The target is a helix-turn-helix transcriptional regulator from Actinomycetes, possibly just one domain of it.

Target sequence: MTDGRQPARPEIKPFCPYYGAAMSLLSKRWAGEILRALVVGPMRFGDFAATIPGITDRVLSQRLKDLEAAELVSREVQPSTPVRIDYRLTPGGEALGAVLLHLNGWALKWITVPGDRSHDRGS

Starting nanobody, numbered sequentially along the chain: QVQLQESGGGLVQAGGSLRLSCKASGILLKDHITTWYRQAPGKERELVALIFIDGNTFTVDSVKGRFTISRDNVQNTVYLEMNNLKPEDTAVYYCNAFDIARDKHYWGQGTQVTVSS

Structure prediction before any mutation:
Amino acid sequence: MTDGRQPARPEIKPFCPYYGAAMSLLSKRWAGEILRALVVGPMRFGDFAATIPGITDRVLSQRLKDLEAAELVSREVQPSTPVRIDYRLTPGGEALGAVLLHLNGWALKWITVPGDRSHDRGS
Amino acid sequence: QVQLQESGGGLVQAGGSLRLSCKASGILLKDHITTWYRQAPGKERELVALIFIDGNTFTVDSVKGRFTISRDNVQNTVYLEMNNLKPEDTAVYYCNAFDIARDKHYWGQGTQVTVSS
């Protein structure tokens, strides 16, 4: 067997544009946390501050707008008096929420957060 | 002091048109969710249409296609354009401005719309 066979070499390709768009969206501050908070159900604007300490009204407003434009979150008008505005996951947002729950589980196992002293008992 | 003043109401024949105005002072409507409500005699006040801070709108099914809400940020005024009016549209129309971050509502005094058959 002296044939000049060469091993197959995979072609290096750029990132899929869909994966890149998803990562760009998730890299915006608080985007992942807002989506994660909505996994449990619809929320009003004021409810997010209790769930996501440190988020400001301005950033929250802009992130919700970004997520709505990406069709991951919808604004629902409850036509009561006075009106109630709920934010909820779309079907696409629910699918991404499931991915984020898996990321959360991975992070609990593999990520060390600053100030975590559960494994450091030195003194 | 915050004030909302509705105007543009009146008597109109069925099929006619009116344009309601809600002019604000003491607040900027561009920073509020602005809503038109109406209340017919003996009935509960009901939402008709709203405009979000970003300019997107919501209109209830009973008036969809006939009523349009819009905002003029220069005049600090929100409008309700009402076309193809029906006797069922007869009511006092109220403007509400909602500061969603503070959960605070401001109400106008209302303007009467009467649609005769």

Every structure and binding outcome here is computed, and nothing has been measured.

Problem: What happens when the nanobody takes two edits, aspartate 54 to arginine and alanine 101 to leucine?

Solution: It is predicted to bind much more weakly than the starting design, our first baseline. Asp54, in the CDR2 loop, forms a salt bridge with the target's Arg75, while Ala101, in CDR3, rests against the target's Phe45. The variant has no reliable pose. Arginine facing arginine probably repels, though the bulkier leucine may also hurt.

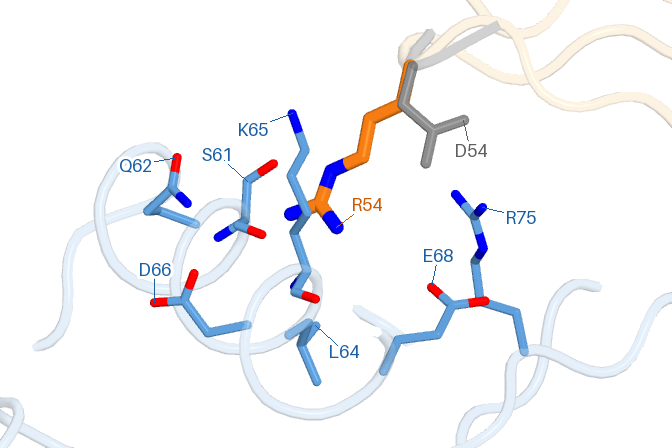
Aspartate 54 to arginine, overlaid on the baseline pose near the target's Glu68 and Arg75, with the old side chain gray, the new one orange and target residues blue. In every panel, a dashed line is a polar contact in that particular model; the text counts only contacts that most of the models share.

Problem: What about aspartate 99 to asparagine with histidine 105 to phenylalanine, both in CDR3?

Solution: Predicted binding weakens. Asp99 has no lasting contact, whereas His105 lies against the target's Pro82. Phenylalanine keeps a ring but drops its polar nitrogens. With the new pose uncertain, neither edit can be singled out.

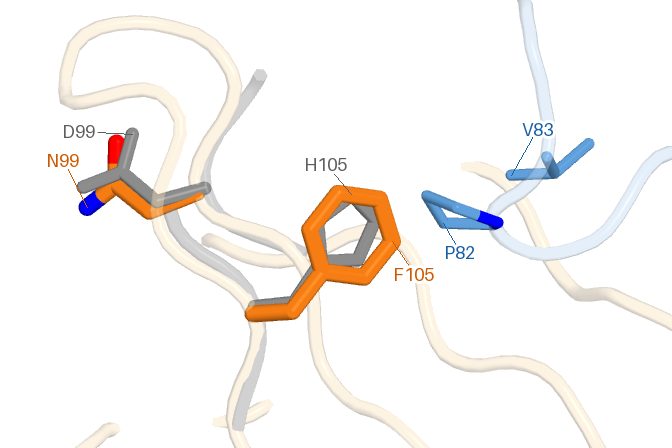
Aspartate 99 to asparagine and histidine 105 to phenylalanine, overlaid on the baseline pose by the target's Pro82 and Val83.

Problem: And if histidine 105 to phenylalanine comes with asparagine 56 to glutamate?

Solution: This pair is also expected to bind more weakly. Asn56, in CDR2, only grazes the target's Arg75, and the variant cannot be placed dependably. Suspicion falls on the shared edit, which replaces the histidine next to the target's Pro82.

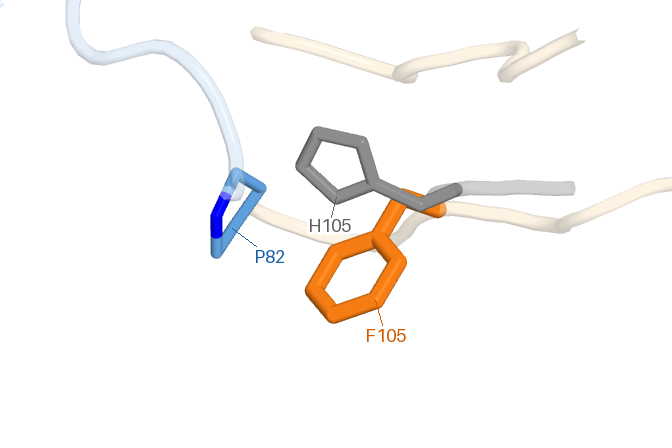
Histidine 105 to phenylalanine beside the target's Pro82.

Problem: How do phenylalanine 58 to leucine and phenylalanine 98 to tyrosine fare?

Solution: The model predicts far weaker binding. Phe58, in CDR2, covers the target's Val77, and Phe98, in CDR3, brushes the target's Val83. No clear pose emerges. Losing a flat ring or adding a hydroxyl could each disturb packing on these nonpolar strand and loop residues.

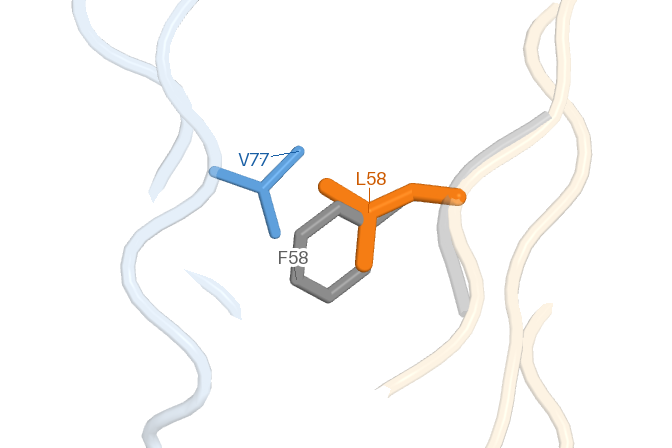
Phenylalanine 58 to leucine, overlaid on the baseline pose at the target's Val77.

Problem: What does isoleucine 100 to threonine do alone?

Solution: The nanobody is predicted to bind more weakly. Ile100, in CDR3, touches both Phe45 and Ile85 of the target. The smaller, more polar threonine leaves the pose in doubt, perhaps because this design relies on that hydrophobic contact.

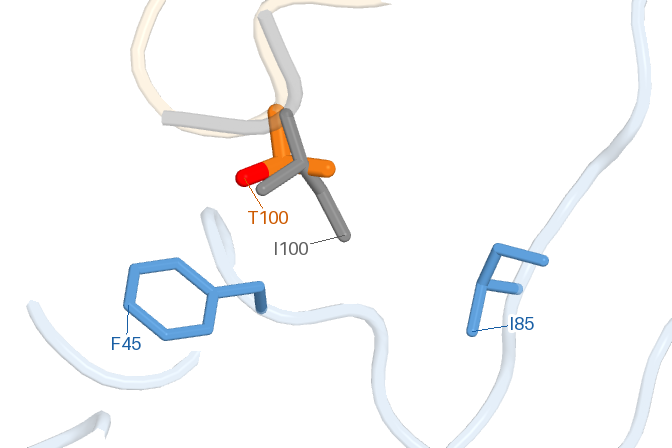
Isoleucine 100 to threonine near the target's Phe45 and Ile85.

Problem: What about asparagine 56 to glutamate by itself?

Solution: Predicted binding is about unchanged, so the baseline stays. A glancing contact becomes a salt bridge with the target's Arg75, but the new charge also sits near the target's Glu68, and the two effects may cancel. This points further toward Phe105 as the trouble in the third step.

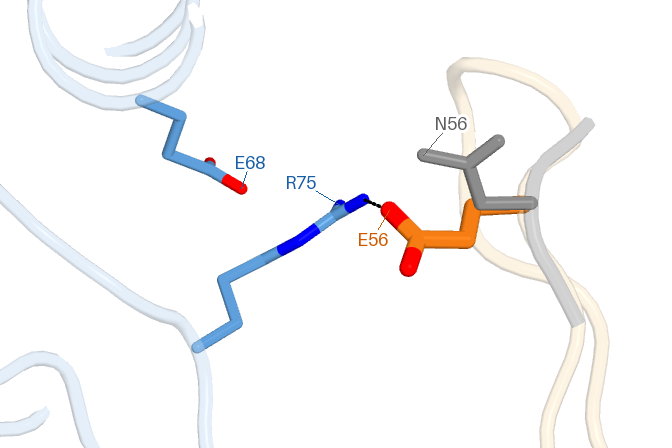
Asparagine 56 to glutamate by the target's Arg75 and Glu68.

Problem: Suppose asparagine 56 to glutamate is joined by threonine 34 to alanine?

Solution: This design is predicted to bind more tightly and becomes the baseline. Glu56 meets the same two charges as before, and position 34, in CDR1, has no steady contact either way. Elsewhere, the nanobody's Tyr37 gains the target's Pro82, and its Leu50 gains the target's Val83. Since Glu56 alone is neutral, Ala34 seems to help indirectly, possibly only in this pairing.

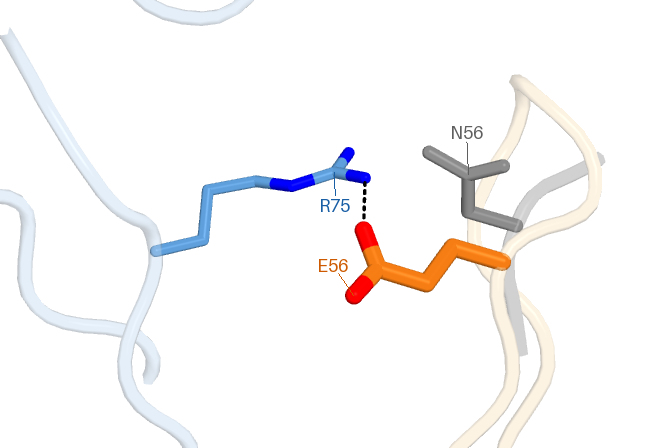
Asparagine 56 to glutamate beside the target's Arg75.

Problem: What comes of leucine 50 to threonine with phenylalanine 58 to tryptophan, both in CDR2?

Solution: Much weaker binding is predicted. Leu50 lies on the target's Val77 and Val83, and Phe58 shares that Val77. The variant finds no convincing pose. Threonine may cover the valines poorly, or tryptophan may crowd them.

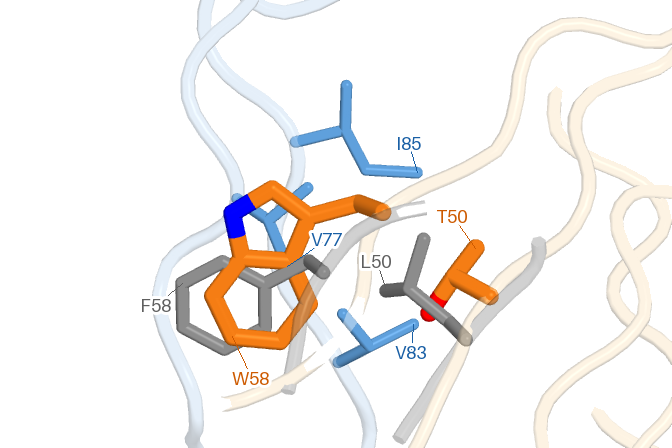
Leucine 50 to threonine and phenylalanine 58 to tryptophan near the target's Val77, Val83 and Ile85.

Problem: How does isoleucine 33 to valine combine with isoleucine 100 to threonine?

Solution: The pair is predicted to bind more tightly, and both edits are kept. In CDR1, Val33 settles against the target's Ile85, which Ile33 hardly reaches. Thr100 keeps the target's Phe45 but gives up Ile85. The nanobody's Phe98 now reaches Ile85 too, and its Asp103 forms a salt bridge with the target's Arg44, though its Ala101 loses touch with the target's Asp57. Thr100 alone hurts in the starting design, so its value appears to depend on its surroundings. Two smaller side chains may let the loops repack.

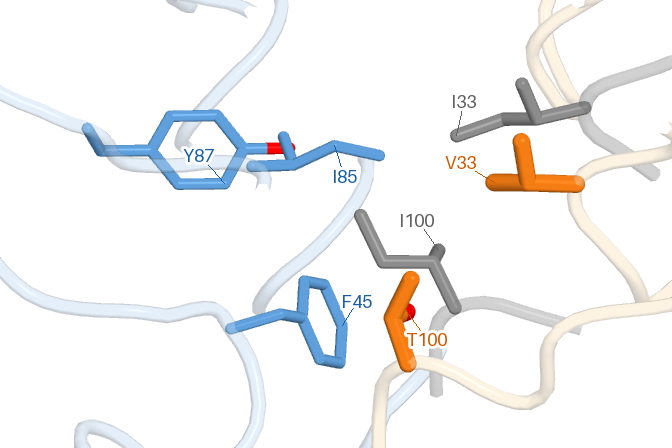
Isoleucine 33 to valine and isoleucine 100 to threonine around the target's Phe45, Ile85 and Tyr87.

Problem: Where do glutamate 56 to threonine and threonine 100 to isoleucine lead?

Solution: They lead to a large drop in predicted binding. The salt bridge to the target's Arg75 becomes a hydrogen bond, and Ile100 touches the target's Phe45 without regaining Ile85. Either the lost charge or the added bulk could be responsible.

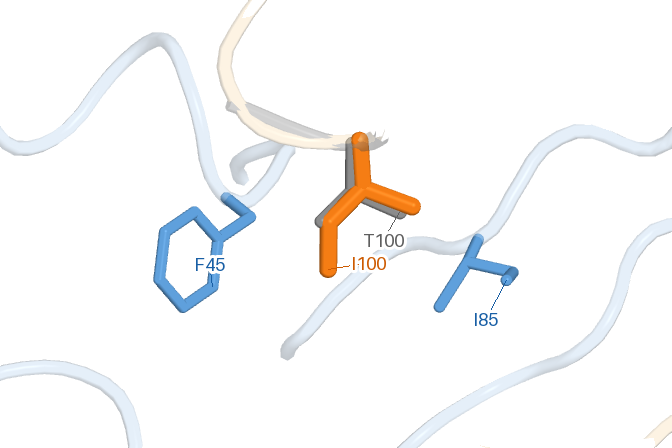
Threonine 100 to isoleucine by the target's Phe45 and Ile85.

Problem: What is the effect of aspartate 31 to asparagine with histidine 32 to tyrosine?

Solution: Binding is predicted to tighten, giving a new baseline. Neither CDR1 position holds a contact with the target before or after, so the contacts leave this gain unexplained.

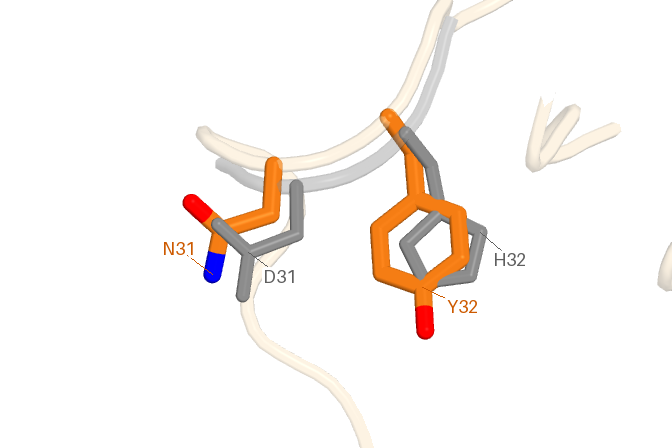
Aspartate 31 to asparagine and histidine 32 to tyrosine, with no target residue close enough to draw.

Problem: What if we make glutamate 56 to asparagine and histidine 105 to phenylalanine?

Solution: The result is expected to bind far more weakly. The edits remove one acid facing the target's Arg75 and replace the ring on its Pro82, and the pose becomes unreliable. Every variant with Phe105 has fared worse, though it never appears alone.

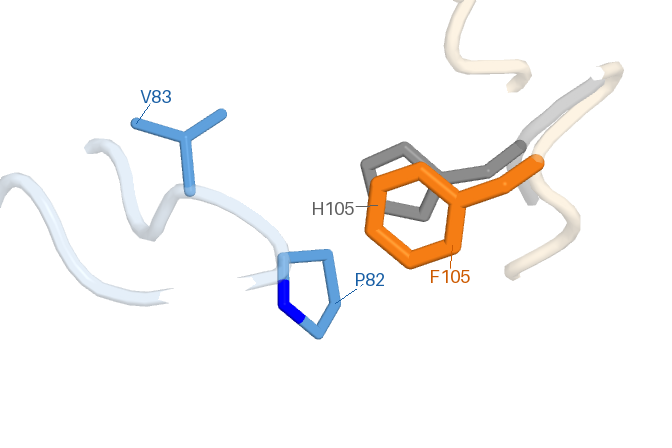
Histidine 105 to phenylalanine, overlaid on the baseline pose near the target's Pro82 and Val83.

Problem: How about aspartate 54 to serine with phenylalanine 98 to leucine?

Solution: Predicted binding falls sharply. Asp54 pairs with the target's Arg75, and Phe98 now spans the target's Val83 and Ile85. The variant has no trustworthy pose. Serine cannot make a salt bridge and leucine offers less surface, so both may contribute.

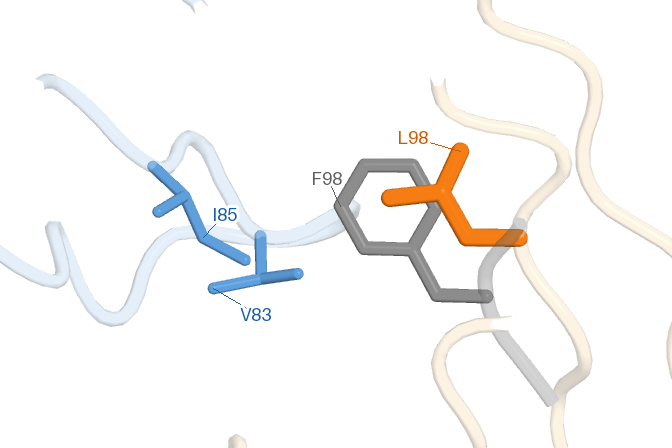
Phenylalanine 98 to leucine at the target's Val83 and Ile85.

Problem: What does isoleucine 53 to glutamine do in CDR2?

Solution: The nanobody is predicted to bind more tightly, and Gln53 joins the baseline. Neither side chain makes steady contact with the target. A polar residue may suit this loop better, but the contacts offer no explanation.

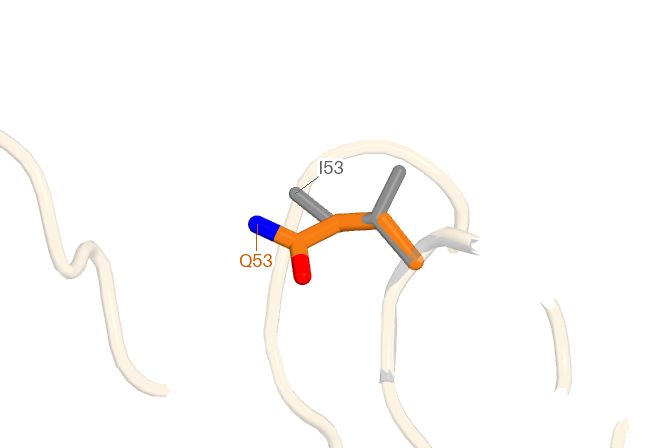
Isoleucine 53 to glutamine, with no target residue close enough to draw.

Problem: What follows from valine 33 to isoleucine with threonine 100 to isoleucine?

Solution: Weaker binding is predicted. Ile100 touches the target's Phe45 and Ile85 but lacks the backbone hydrogen bond that Thr100 now makes with the target's Gly46. Ile33 only skims Ile85, and the nanobody's Phe98 loses it. This supports the idea that the smaller pair lets the neighbors fit together.

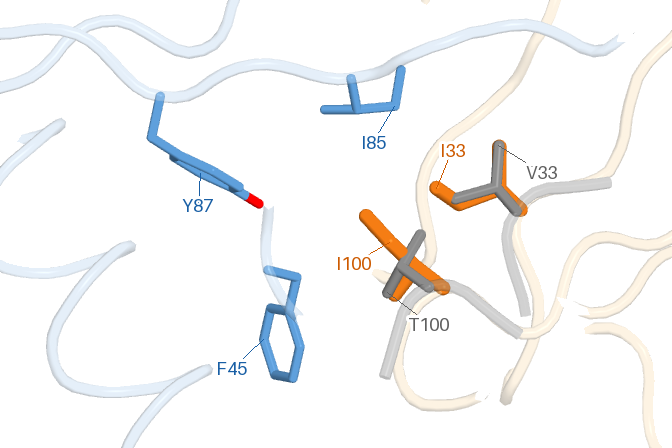
Valine 33 to isoleucine and threonine 100 to isoleucine near the target's Phe45, Ile85 and Tyr87.

Problem: And valine 33 to isoleucine with phenylalanine 98 to leucine?

Solution: This variant is predicted to bind more weakly. Ile33 keeps contact with the target's Ile85, but Leu98 loses it and scarcely reaches the target's Val83. The missing ring is the likelier cause, though the edits are not separated.

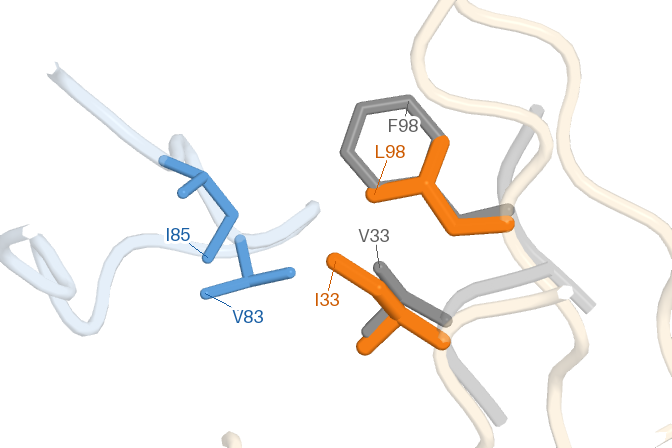
Valine 33 to isoleucine and phenylalanine 98 to leucine by the target's Val83 and Ile85.

The best design is the baseline from step 14, carrying Asn31, Tyr32, Val33, Ala34, Gln53, Glu56 and Thr100. It has a confidently modelled interface and is predicted to bind much more tightly than the start.

Final sequence: QVQLQESGGGLVQAGGSLRLSCKASGILLKNYVATWYRQAPGKERELVALIFQDGETFTVDSVKGRFTISRDNVQNTVYLEMNNLKPEDTAVYYCNAFDTARDKHYWGQGTQVTVSS

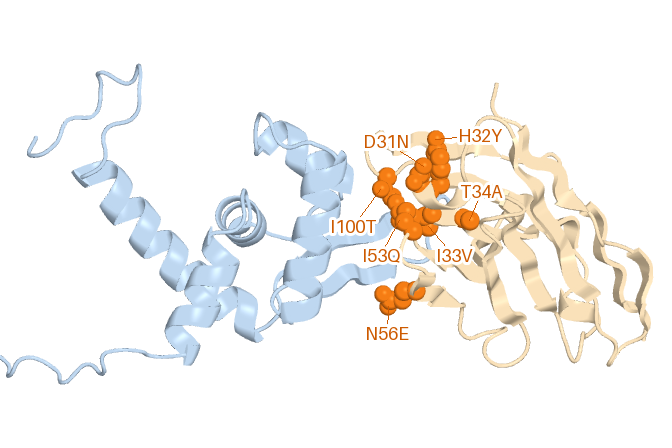
The final complex, with the target pale blue, the nanobody pale orange and side chains that differ from the start as orange spheres.

The predictions favor close nonpolar packing on the target's Val77, Val83 and Ile85, supplied by the nanobody's Leu50, Phe52, Phe58 and Phe98. They prefer the small Val33 and Thr100 together, by the target's Ile85 and Phe45. The target's loop from Pro79 to Val83 is held by His105 and by the framework residues Tyr37, Arg45 and Leu47, the last three never edited.

Around this core, the favored design has complementary charges: Asp54 and Glu56 for the target's Arg75, Asp103 for its Arg44, and Arg102 for its Asp57. The predictions argue against removing the acids at nanobody positions 54 and 56, replacing the phenylalanines at 58 and 98, or putting phenylalanine at 105, although all of that evidence comes from paired edits.